Researcher: The surface this binder covers is a stretch of strands and neighbouring loops on an outer membrane lipoprotein-sorting protein from Pedobacter. The binder is a three-helix miniprotein of 68 residues.

The target is: MKSKYLAIALLLTITTPLVAQTINIKFKEIHNQFYGKWPKTITFVQKTNMYRADSLFKSQTWYEASIFPNLFRIDLGDIKDGNAIIYRGDSTYNFRKFQKMKPNVDPNILVYLLGGMYFESLEQVNKKLSIEGFDLSKAHKSNWKGRGIDIIGTTTADTTVSQLWYDSKDHYLVRMIQQKPKMRLECQFENHQKTGKIWHEGSVKIFVQNKLVQTEEYSDFKINVALNPDFFNPDKFGSWHWMKQ

The starting binder is: MDDDDLLYTVEDVIKMFRRYDKMPEKIKKLFEELVELLVKFKEENDDETLDEIEEKYEEFIEEIEKLE

Modelled complex:
């Protein structure tokens, strides 16, 4: 009897030291560049291209709208076809031919890296990006396509570790690598433009297992446009002609 | 599988990649097989591979939906 209660009492008085994750000063500078400066709304048009054996296989126009931090909508192809993805907080709602598919809870990491994180504290960003495999305590400098860059996630030139590459001058994302033991996802962000107080990519290249699978080219990029929040309500999908607003 | 379905399949792979390490082992293996087929398709330009991608994608989504 005494040993059981003594062990329980001892465990209640022993605290495990919390290991604070140190965020490298370079990532703090990167986050601070746009923290509190990101526009509430963004819209753009995207030409999405899929490649097969170095040839364009399929091209489709996508229409993207955001009310930051947590509402995002993609209309895929002709709006009359009813194909869309709605991100609402942590939930994702897929529509095919106006039919609502079963929702899931996997938010889009790229939407987070390209805007959503600028609405959250460094502590929250570190928690979320650490789950994604990015070690924000590590950084080093390098050069990429004639520009200086800050690399977050490594201290060496090892690209087999998950890492984020930022322009050293204007702090926008130029490369993302998510490396798993057997799997690799890489995005390269190019043709950046300054709009208002932010820099945004103009194009994206997406590589899976080191093979180019998709490119995206942005046009008609607008910030701070009026958007009806109901565009992001999955229960109201199909009753709106949002492309004419 | 038509061209639009393949595009949406690639988008789902990209979206789901972040969860790879946390997938149950059965689902992780299906995801690995799907990715291998997508890479094979890009290199070999093979219509039979499109049928394999469709079958594997449907199997993967079906197992994911059982978790949710």
């Amino acid at each position: 009897m005494k040993s059981k209660y003594l062990a329980i009492a001892l465990l209640l008085t022993i605290t495990t030291p919390l290991v604070a994750q140190t965020i490298n000063i370079k990532f703090k500078e990167i986050h601070n560049q746009f923290y509190g400066k990101w526009p509430k709304t963004i819209t753009f048009v995207q030409k999405t291209n899929m490649y097969r054996a170095d040839s364009l296989f399929k091209s489709q126009t996508w229409y993207e709208a955001s009310i930051f931090p947590n509402l995002f909508r993609i209309d895929l192809g002709d709006i009359k076809d009813g194909n869309a993805i709605i991100y609402r907080g942590d939930s994702t709602y897929n529509f095919r031919k106006f039919q609502k598919m079963k929702p899931n809870v996997d938010p889009n990491i790229l939407v987070y890296l390209l805007g959503g994180m600028y609405f959250e504290s460094l502590e929250q960003v570190n928690k979320k990006l650490s789950i994604e495999g990015f070690d924000l305590s590590k950084a080093h400098k390098s050069n990429w396509k004639g520009r200086g860059i800050d690399i977050i996630g490594t201290t060496t030139a090892d690209t087999t570790v998950s890492q984020l590459w930022y322009d050293s001058k204007d702090h926008y994302l130029v490369r993302m690598i998510q490396q798993k033991p057997k799997m690799r996802l890489e995005c390269q962000f190019e043709n950046h433009q300054k709009t208002g107080k932010i820099w945004h990519e103009g194009s994206v290249k997406i590589f899976v297992q080191n093979k180019l699978v998709q490119t995206e080219e942005y046009s008609d990029f607008k910030i701070n446009v009026a958007l009806n929040p109901d565009f992001f309500n999955p229960d109201k999908f199909g009753s709106w002609h949002w492309m004419k607003q | 599988m038509d061209d639009d379905d393949l595009l949406y399949t690639v988008e789902d792979v990209i979206k789901m990649f972040r969860r790879y390490d946390k997938m149950p082992e059965k689902i992780k293996k299906l995801f690995e097989e799907l990715v291998e087929l997508l890479v094979k398709f890009k290199e070999e330009n093979d219509d039979e591979t499109l049928d394999e991608i469709e079958e594997k994608y449907e199997e993967f989504i079906e197992e994911i939906e059982k978790l949710e």

Modeller: All the structures and binding changes here are computed predictions, with nothing observed experimentally. Each step mutates the best design so far and is compared with it.

Researcher: Binder Tyr20 rests against target Lys180 and Met183. What is your verdict on Y20D?

Modeller: Very unfavourable; predicted binding drops sharply, and no reliable pose emerges. A short, charged aspartate probably cannot cover those long side chains as the ring does.

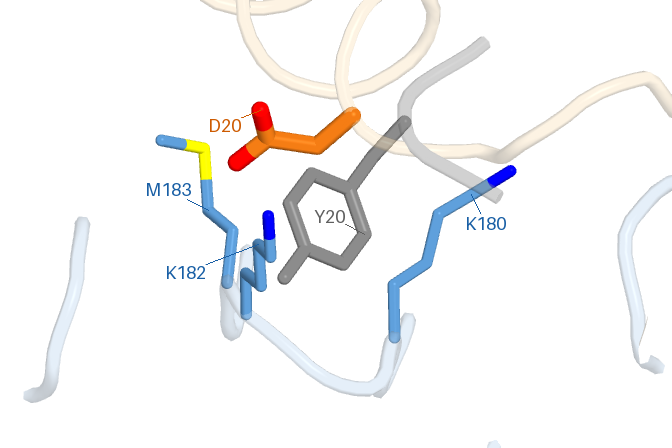
Y20D beside target Lys180, Lys182 and Met183, with the old side chain gray, the new one orange and target residues blue. Throughout, dashed lines are the polar contacts of just the one model drawn; the text follows the consensus of the predictions, so the two can differ.

Researcher: Binder Glu43 forms a salt bridge with target Lys211. How does E43W alter recognition?

Modeller: Predicted recognition worsens greatly. Tryptophan still touches the lysine but cannot pair with its charge, which likely matters. Binder Lys42 also loses packing against target Tyr51 and Val213.

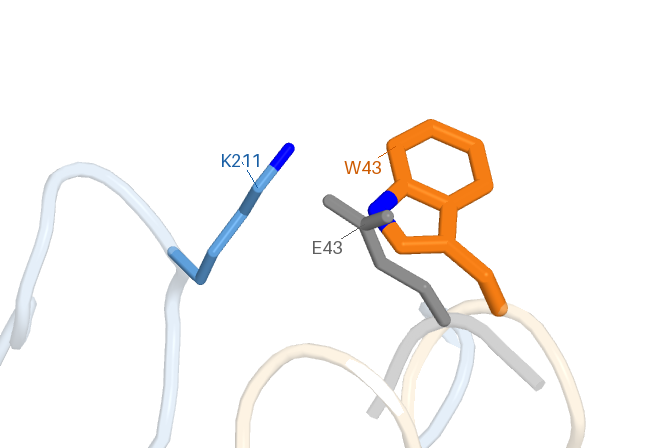
E43W beside target Lys211.

Researcher: Binder Tyr8 hydrogen-bonds to target Gln60 and Asn83 and lies against Leu76 and Arg96. Is Y8A an improvement?

Modeller: No, it is predicted to be a large setback. The pose becomes uncertain, presumably because alanine offers neither the ring nor the hydroxyl.

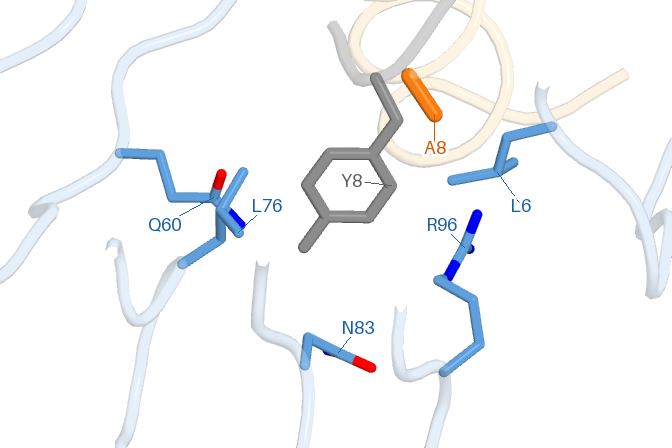
Y8A among target Gln60, Leu76, Asn83 and Arg96.

Researcher: Binder Phe31 touches target Met183, while binder Lys42 meets target Tyr51, Arg52, Ala53 and Val213. Is F31M+K42R worth it?

Modeller: Not for binding; little change is expected. The methionine only grazes target Met183, while the arginine hydrogen-bonds to the backbone of target Tyr51 and Val213 and touches Phe57. The mutations could each be neutral or could offset one another.

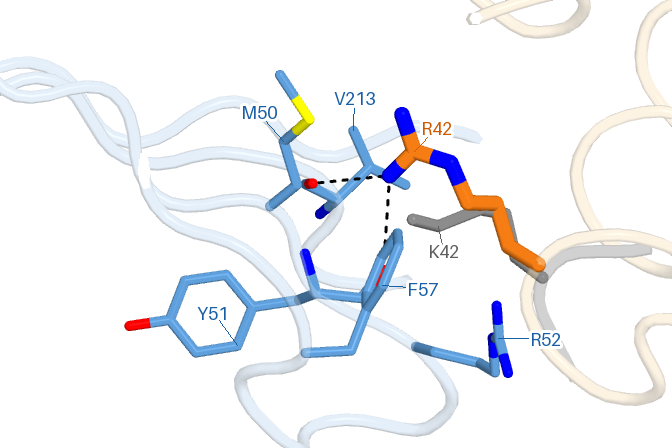
K42R near target Tyr51, Phe57 and Val213, with the old binder laid onto the new pose.

Researcher: True or false: F31I, replacing that same ring against target Met183, would boost affinity.

Modeller: False; predicted affinity falls steeply, with no dependable pose. Since methionine is tolerated, at least alongside K42R, the trouble may be isoleucine's shorter reach and branching near the backbone.

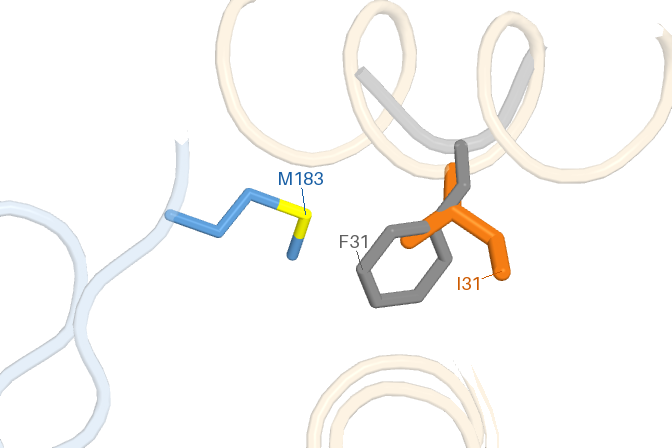
F31I beside target Met183.

Researcher: Binder Leu6 sits against target Met50 and Phe57. What verdict would you give L6K?

Modeller: Strongly unfavourable for predicted binding. The binder cannot be placed with confidence, plausibly because lysine brings a charge to a greasy patch.

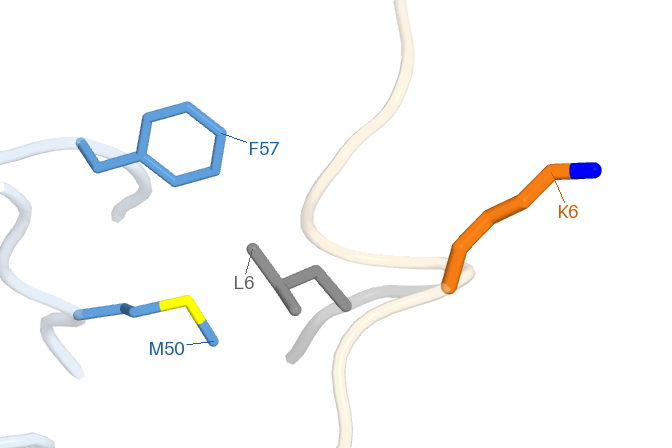
L6K near target Met50 and Phe57, with the variant laid onto the earlier design's pose.

Researcher: Binder Phe17 nestles among target Gln178, Lys180, Met183, Arg184 and Leu185. What does F17N do to recognition?

Modeller: It is predicted to become far worse, and no convincing complex forms. Small, polar asparagine probably cannot fill the ring's place.

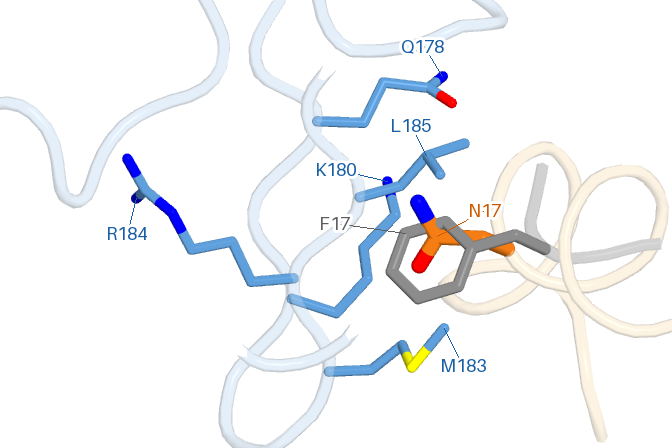
F17N among target Gln178, Lys180, Met183, Arg184 and Leu185.

Researcher: Binder Ile64, in the third helix, has no steady contact with the target. Does I64M improve on the best design so far?

Modeller: Yes, it is a predicted improvement and is carried forward. Methionine reaches target Pro103, while binder Met16 gains contact with target Val105 and binder Arg19 hydrogen-bonds to the backbone of target Asn104. The longer, flexible side chain may help seat the binder against this loop.

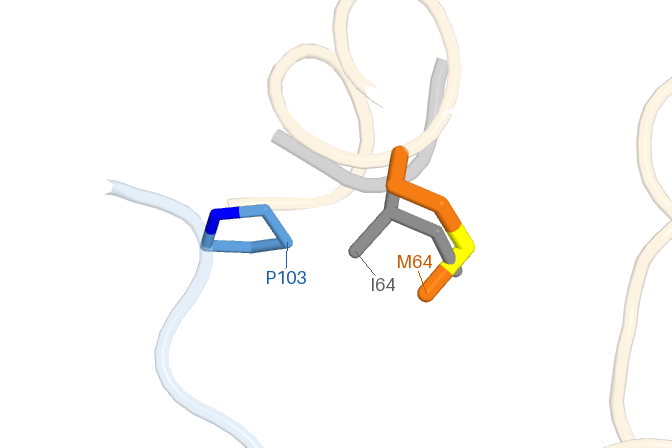
I64M beside target Pro103.

Researcher: The binder's terminal Glu68 touches target Pro103 and hydrogen-bonds to the backbone of Asn104. Is E68D worthwhile?

Modeller: Not for binding, which is expected to stay level. Aspartate keeps both contacts, so a shorter acid appears sufficient.

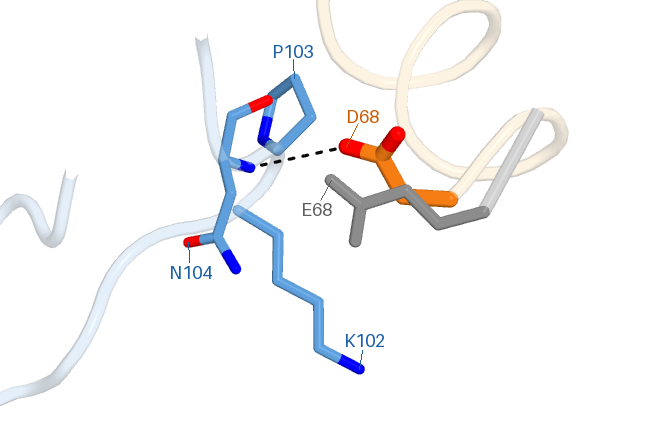
E68D near target Lys102, Pro103 and Asn104.

Researcher: True or false: E68L, replacing that glutamate on the same loop, would raise affinity.

Modeller: False; computed affinity goes down. Leucine leaves the loop and touches target Leu10 instead. Losing the hydrogen bond that both acids make may contribute, though contacts shift elsewhere too.

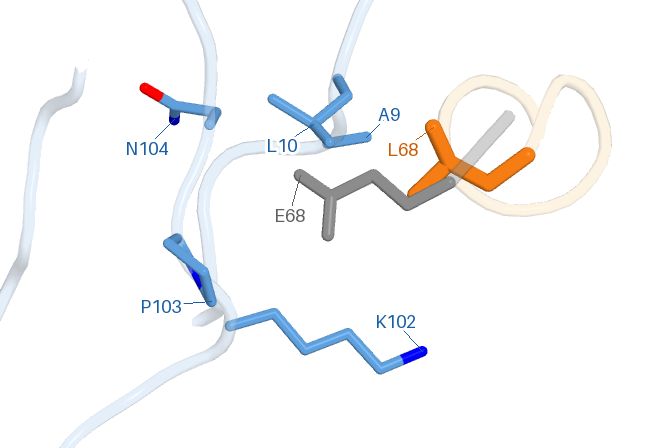
E68L with target Leu10, Pro103 and Asn104.

Researcher: Binder Lys42 now lies against target Tyr51, Arg52 and Leu212, with hydrogen bonds to the backbone of Ala53 and Leu212. Your verdict on K42H?

Modeller: Favourable; predicted binding goes up, and the mutation stays. Histidine keeps the backbone bond with target Ala53, hydrogen-bonds to the backbone of target Tyr51 and touches Val213. Arginine also bonds to that tyrosine, with no gain when paired with F31M, so the compact ring's fit may be what helps.

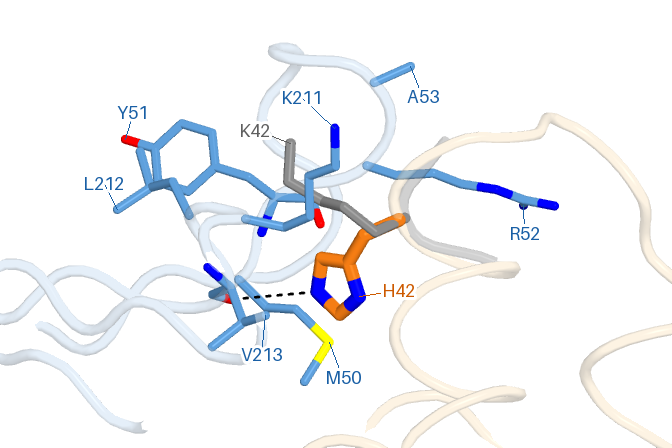
K42H near target Tyr51, Arg52, Ala53, Leu212 and Val213.

Researcher: Binder Glu11 rests on target Trp62, close to the like charge of target Glu216. How does E11H change recognition?

Modeller: Modelled recognition is essentially unchanged. Histidine stays on the tryptophan, and any relief from repulsion may be offset by hydrogen bonds lost elsewhere, to target Asn94 and Pro107.

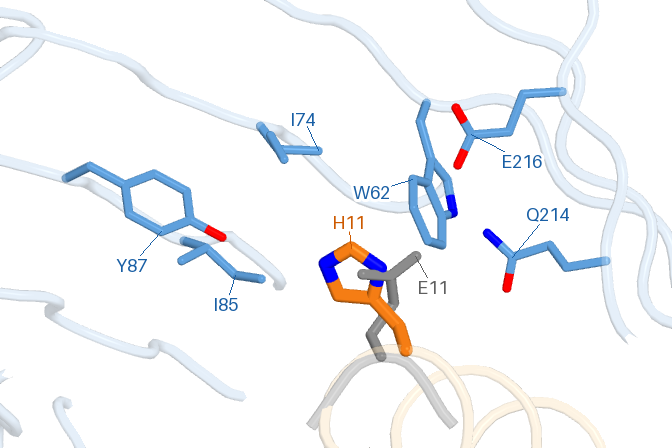
E11H near target Trp62, Tyr87, Gln214 and Glu216.

Researcher: Binder Glu65 leans on target Lys102. Is E65D an improvement?

Modeller: No, it is predicted to be on par. A backbone hydrogen bond to that lysine replaces the packing, apparently an even trade.

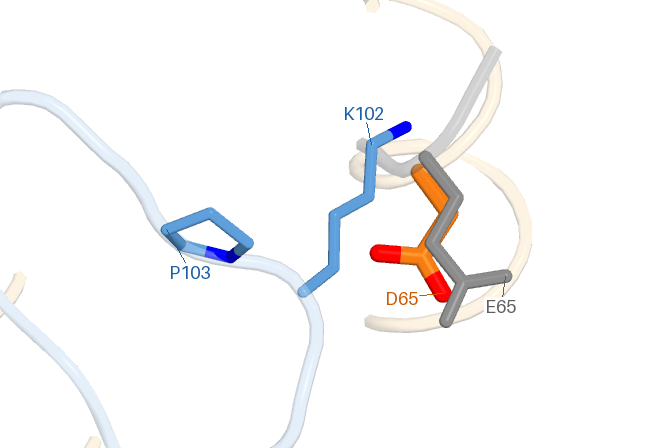
E65D beside target Lys102 and Pro103.

Researcher: Back to binder Phe17, in its niche around target Lys180, Met183 and Leu185. Is F17A worth making?

Modeller: Probably not; binding is predicted to fall a long way. Alanine touches only target Met183, and binder Ile14 loses target Leu185 as binder Arg18 shifts onto it. Together with F17N, this suggests the site needs a large hydrophobic group.

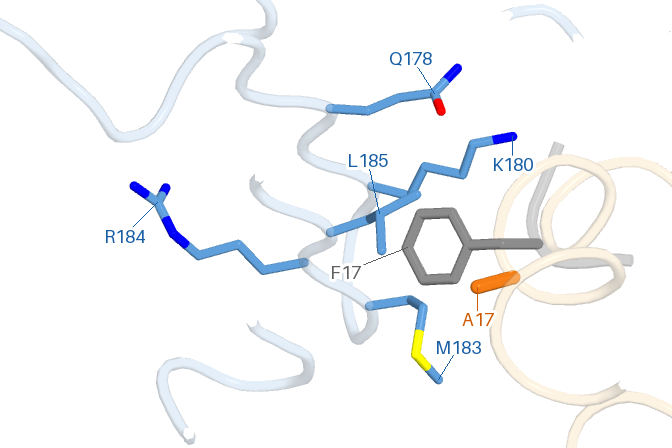
F17A among target Gln178, Lys180, Met183, Arg184 and Leu185.

Researcher: True or false: E65Q, removing the charge beside target Lys102, would boost affinity.

Modeller: False; predicted affinity stays level. Glutamine hydrogen-bonds to that lysine's backbone and touches both it and target Pro103. With three side chains faring alike, neither charge nor exact length seems decisive.

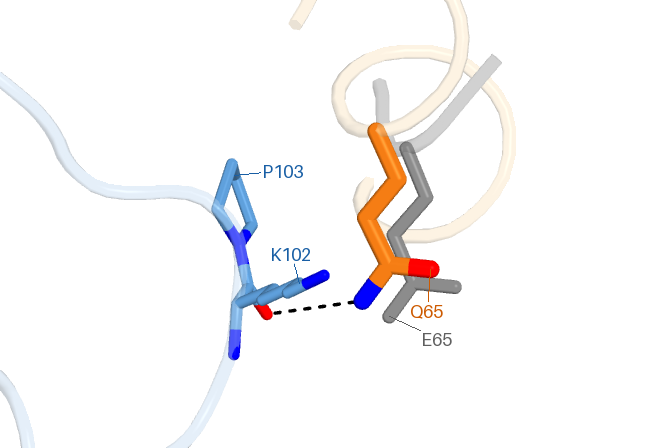
E65Q beside target Lys102 and Pro103.

Researcher: Binder Lys15 hydrogen-bonds to target Asn94, and binder Val39 touches target Gln209. How would you judge K15R+V39I?

Modeller: Favourably; predicted binding rises, and both are kept. Arginine lies against target Val105 and Asn108, while isoleucine spans target Val208, Gln209 and Lys211, although binder Phe31 loses target Met183. Broader packing may explain the gain, but neither mutation can be credited alone.

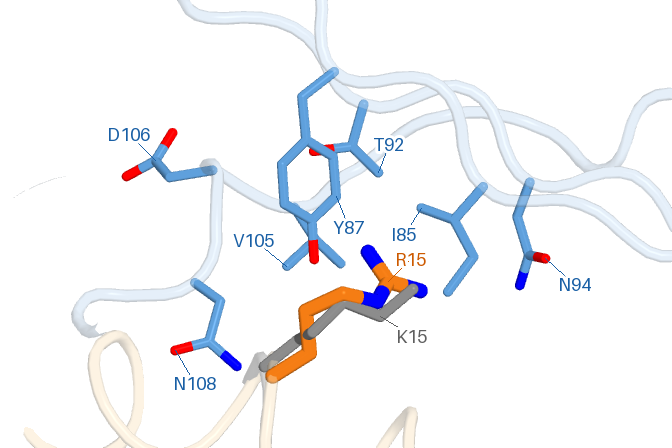
K15R near target Asn94, Val105 and Asn108.

Researcher: Binder Asp21 forms a salt bridge with target Lys180. How does D21N affect recognition?

Modeller: It is predicted to stay about the same. Asparagine only brushes target Lys180 and Pro181, while binder Phe31 regains target Met183. The salt bridge seems dispensable, or its loss is compensated.

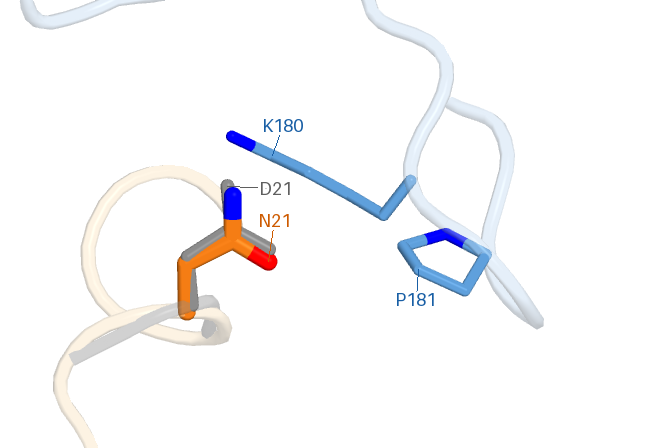
D21N beside target Lys180 and Pro181.

Researcher: Which design is best overall?

Modeller: The one carrying K15R+V39I+K42H+I64M. It is predicted to bind far better than the start, with a confidently modelled interface.

Its sequence is: MDDDDLLYTVEDVIRMFRRYDKMPEKIKKLFEELVELLIKFHEENDDETLDEIEEKYEEFIEEMEKLE

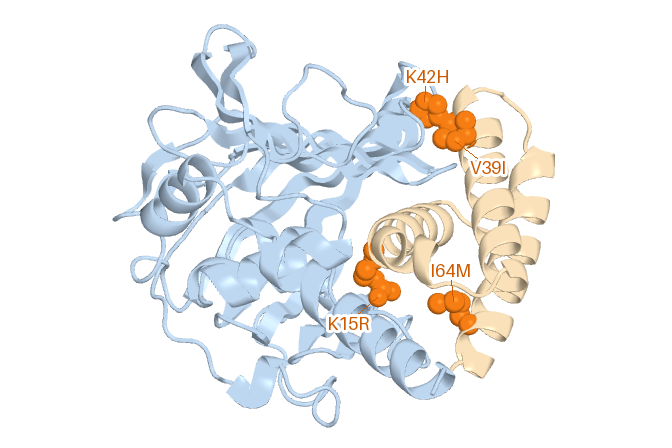
The whole final complex, with the target pale blue, the binder pale orange and side chains that differ from the start as orange spheres.

Researcher: So what does this target want from a binder?

Modeller: The predictions favour large hydrophobic and aromatic side chains along the first helix: binder Leu6 on target Met50 and Phe57, binder Tyr8 by target Gln60 and Leu76, and binder Phe17 and Tyr20 around target Lys180 and Met183. On the second helix, they favour an acid at 43 facing target Lys211 and histidine at 42 by target Tyr51. Binder Arg15 and Ile39 help as a pair, and so does Met64 on its own, though its contact with target Pro103 does not persist in the final complex.

Binder positions 11, 21 and 65 tolerate the polar swaps tried, and 68 accepts either acid. The predictions argue against shrinking the first helix's aromatic anchors, or placing lysine at 6, isoleucine at 31, tryptophan at 43 or leucine at 68.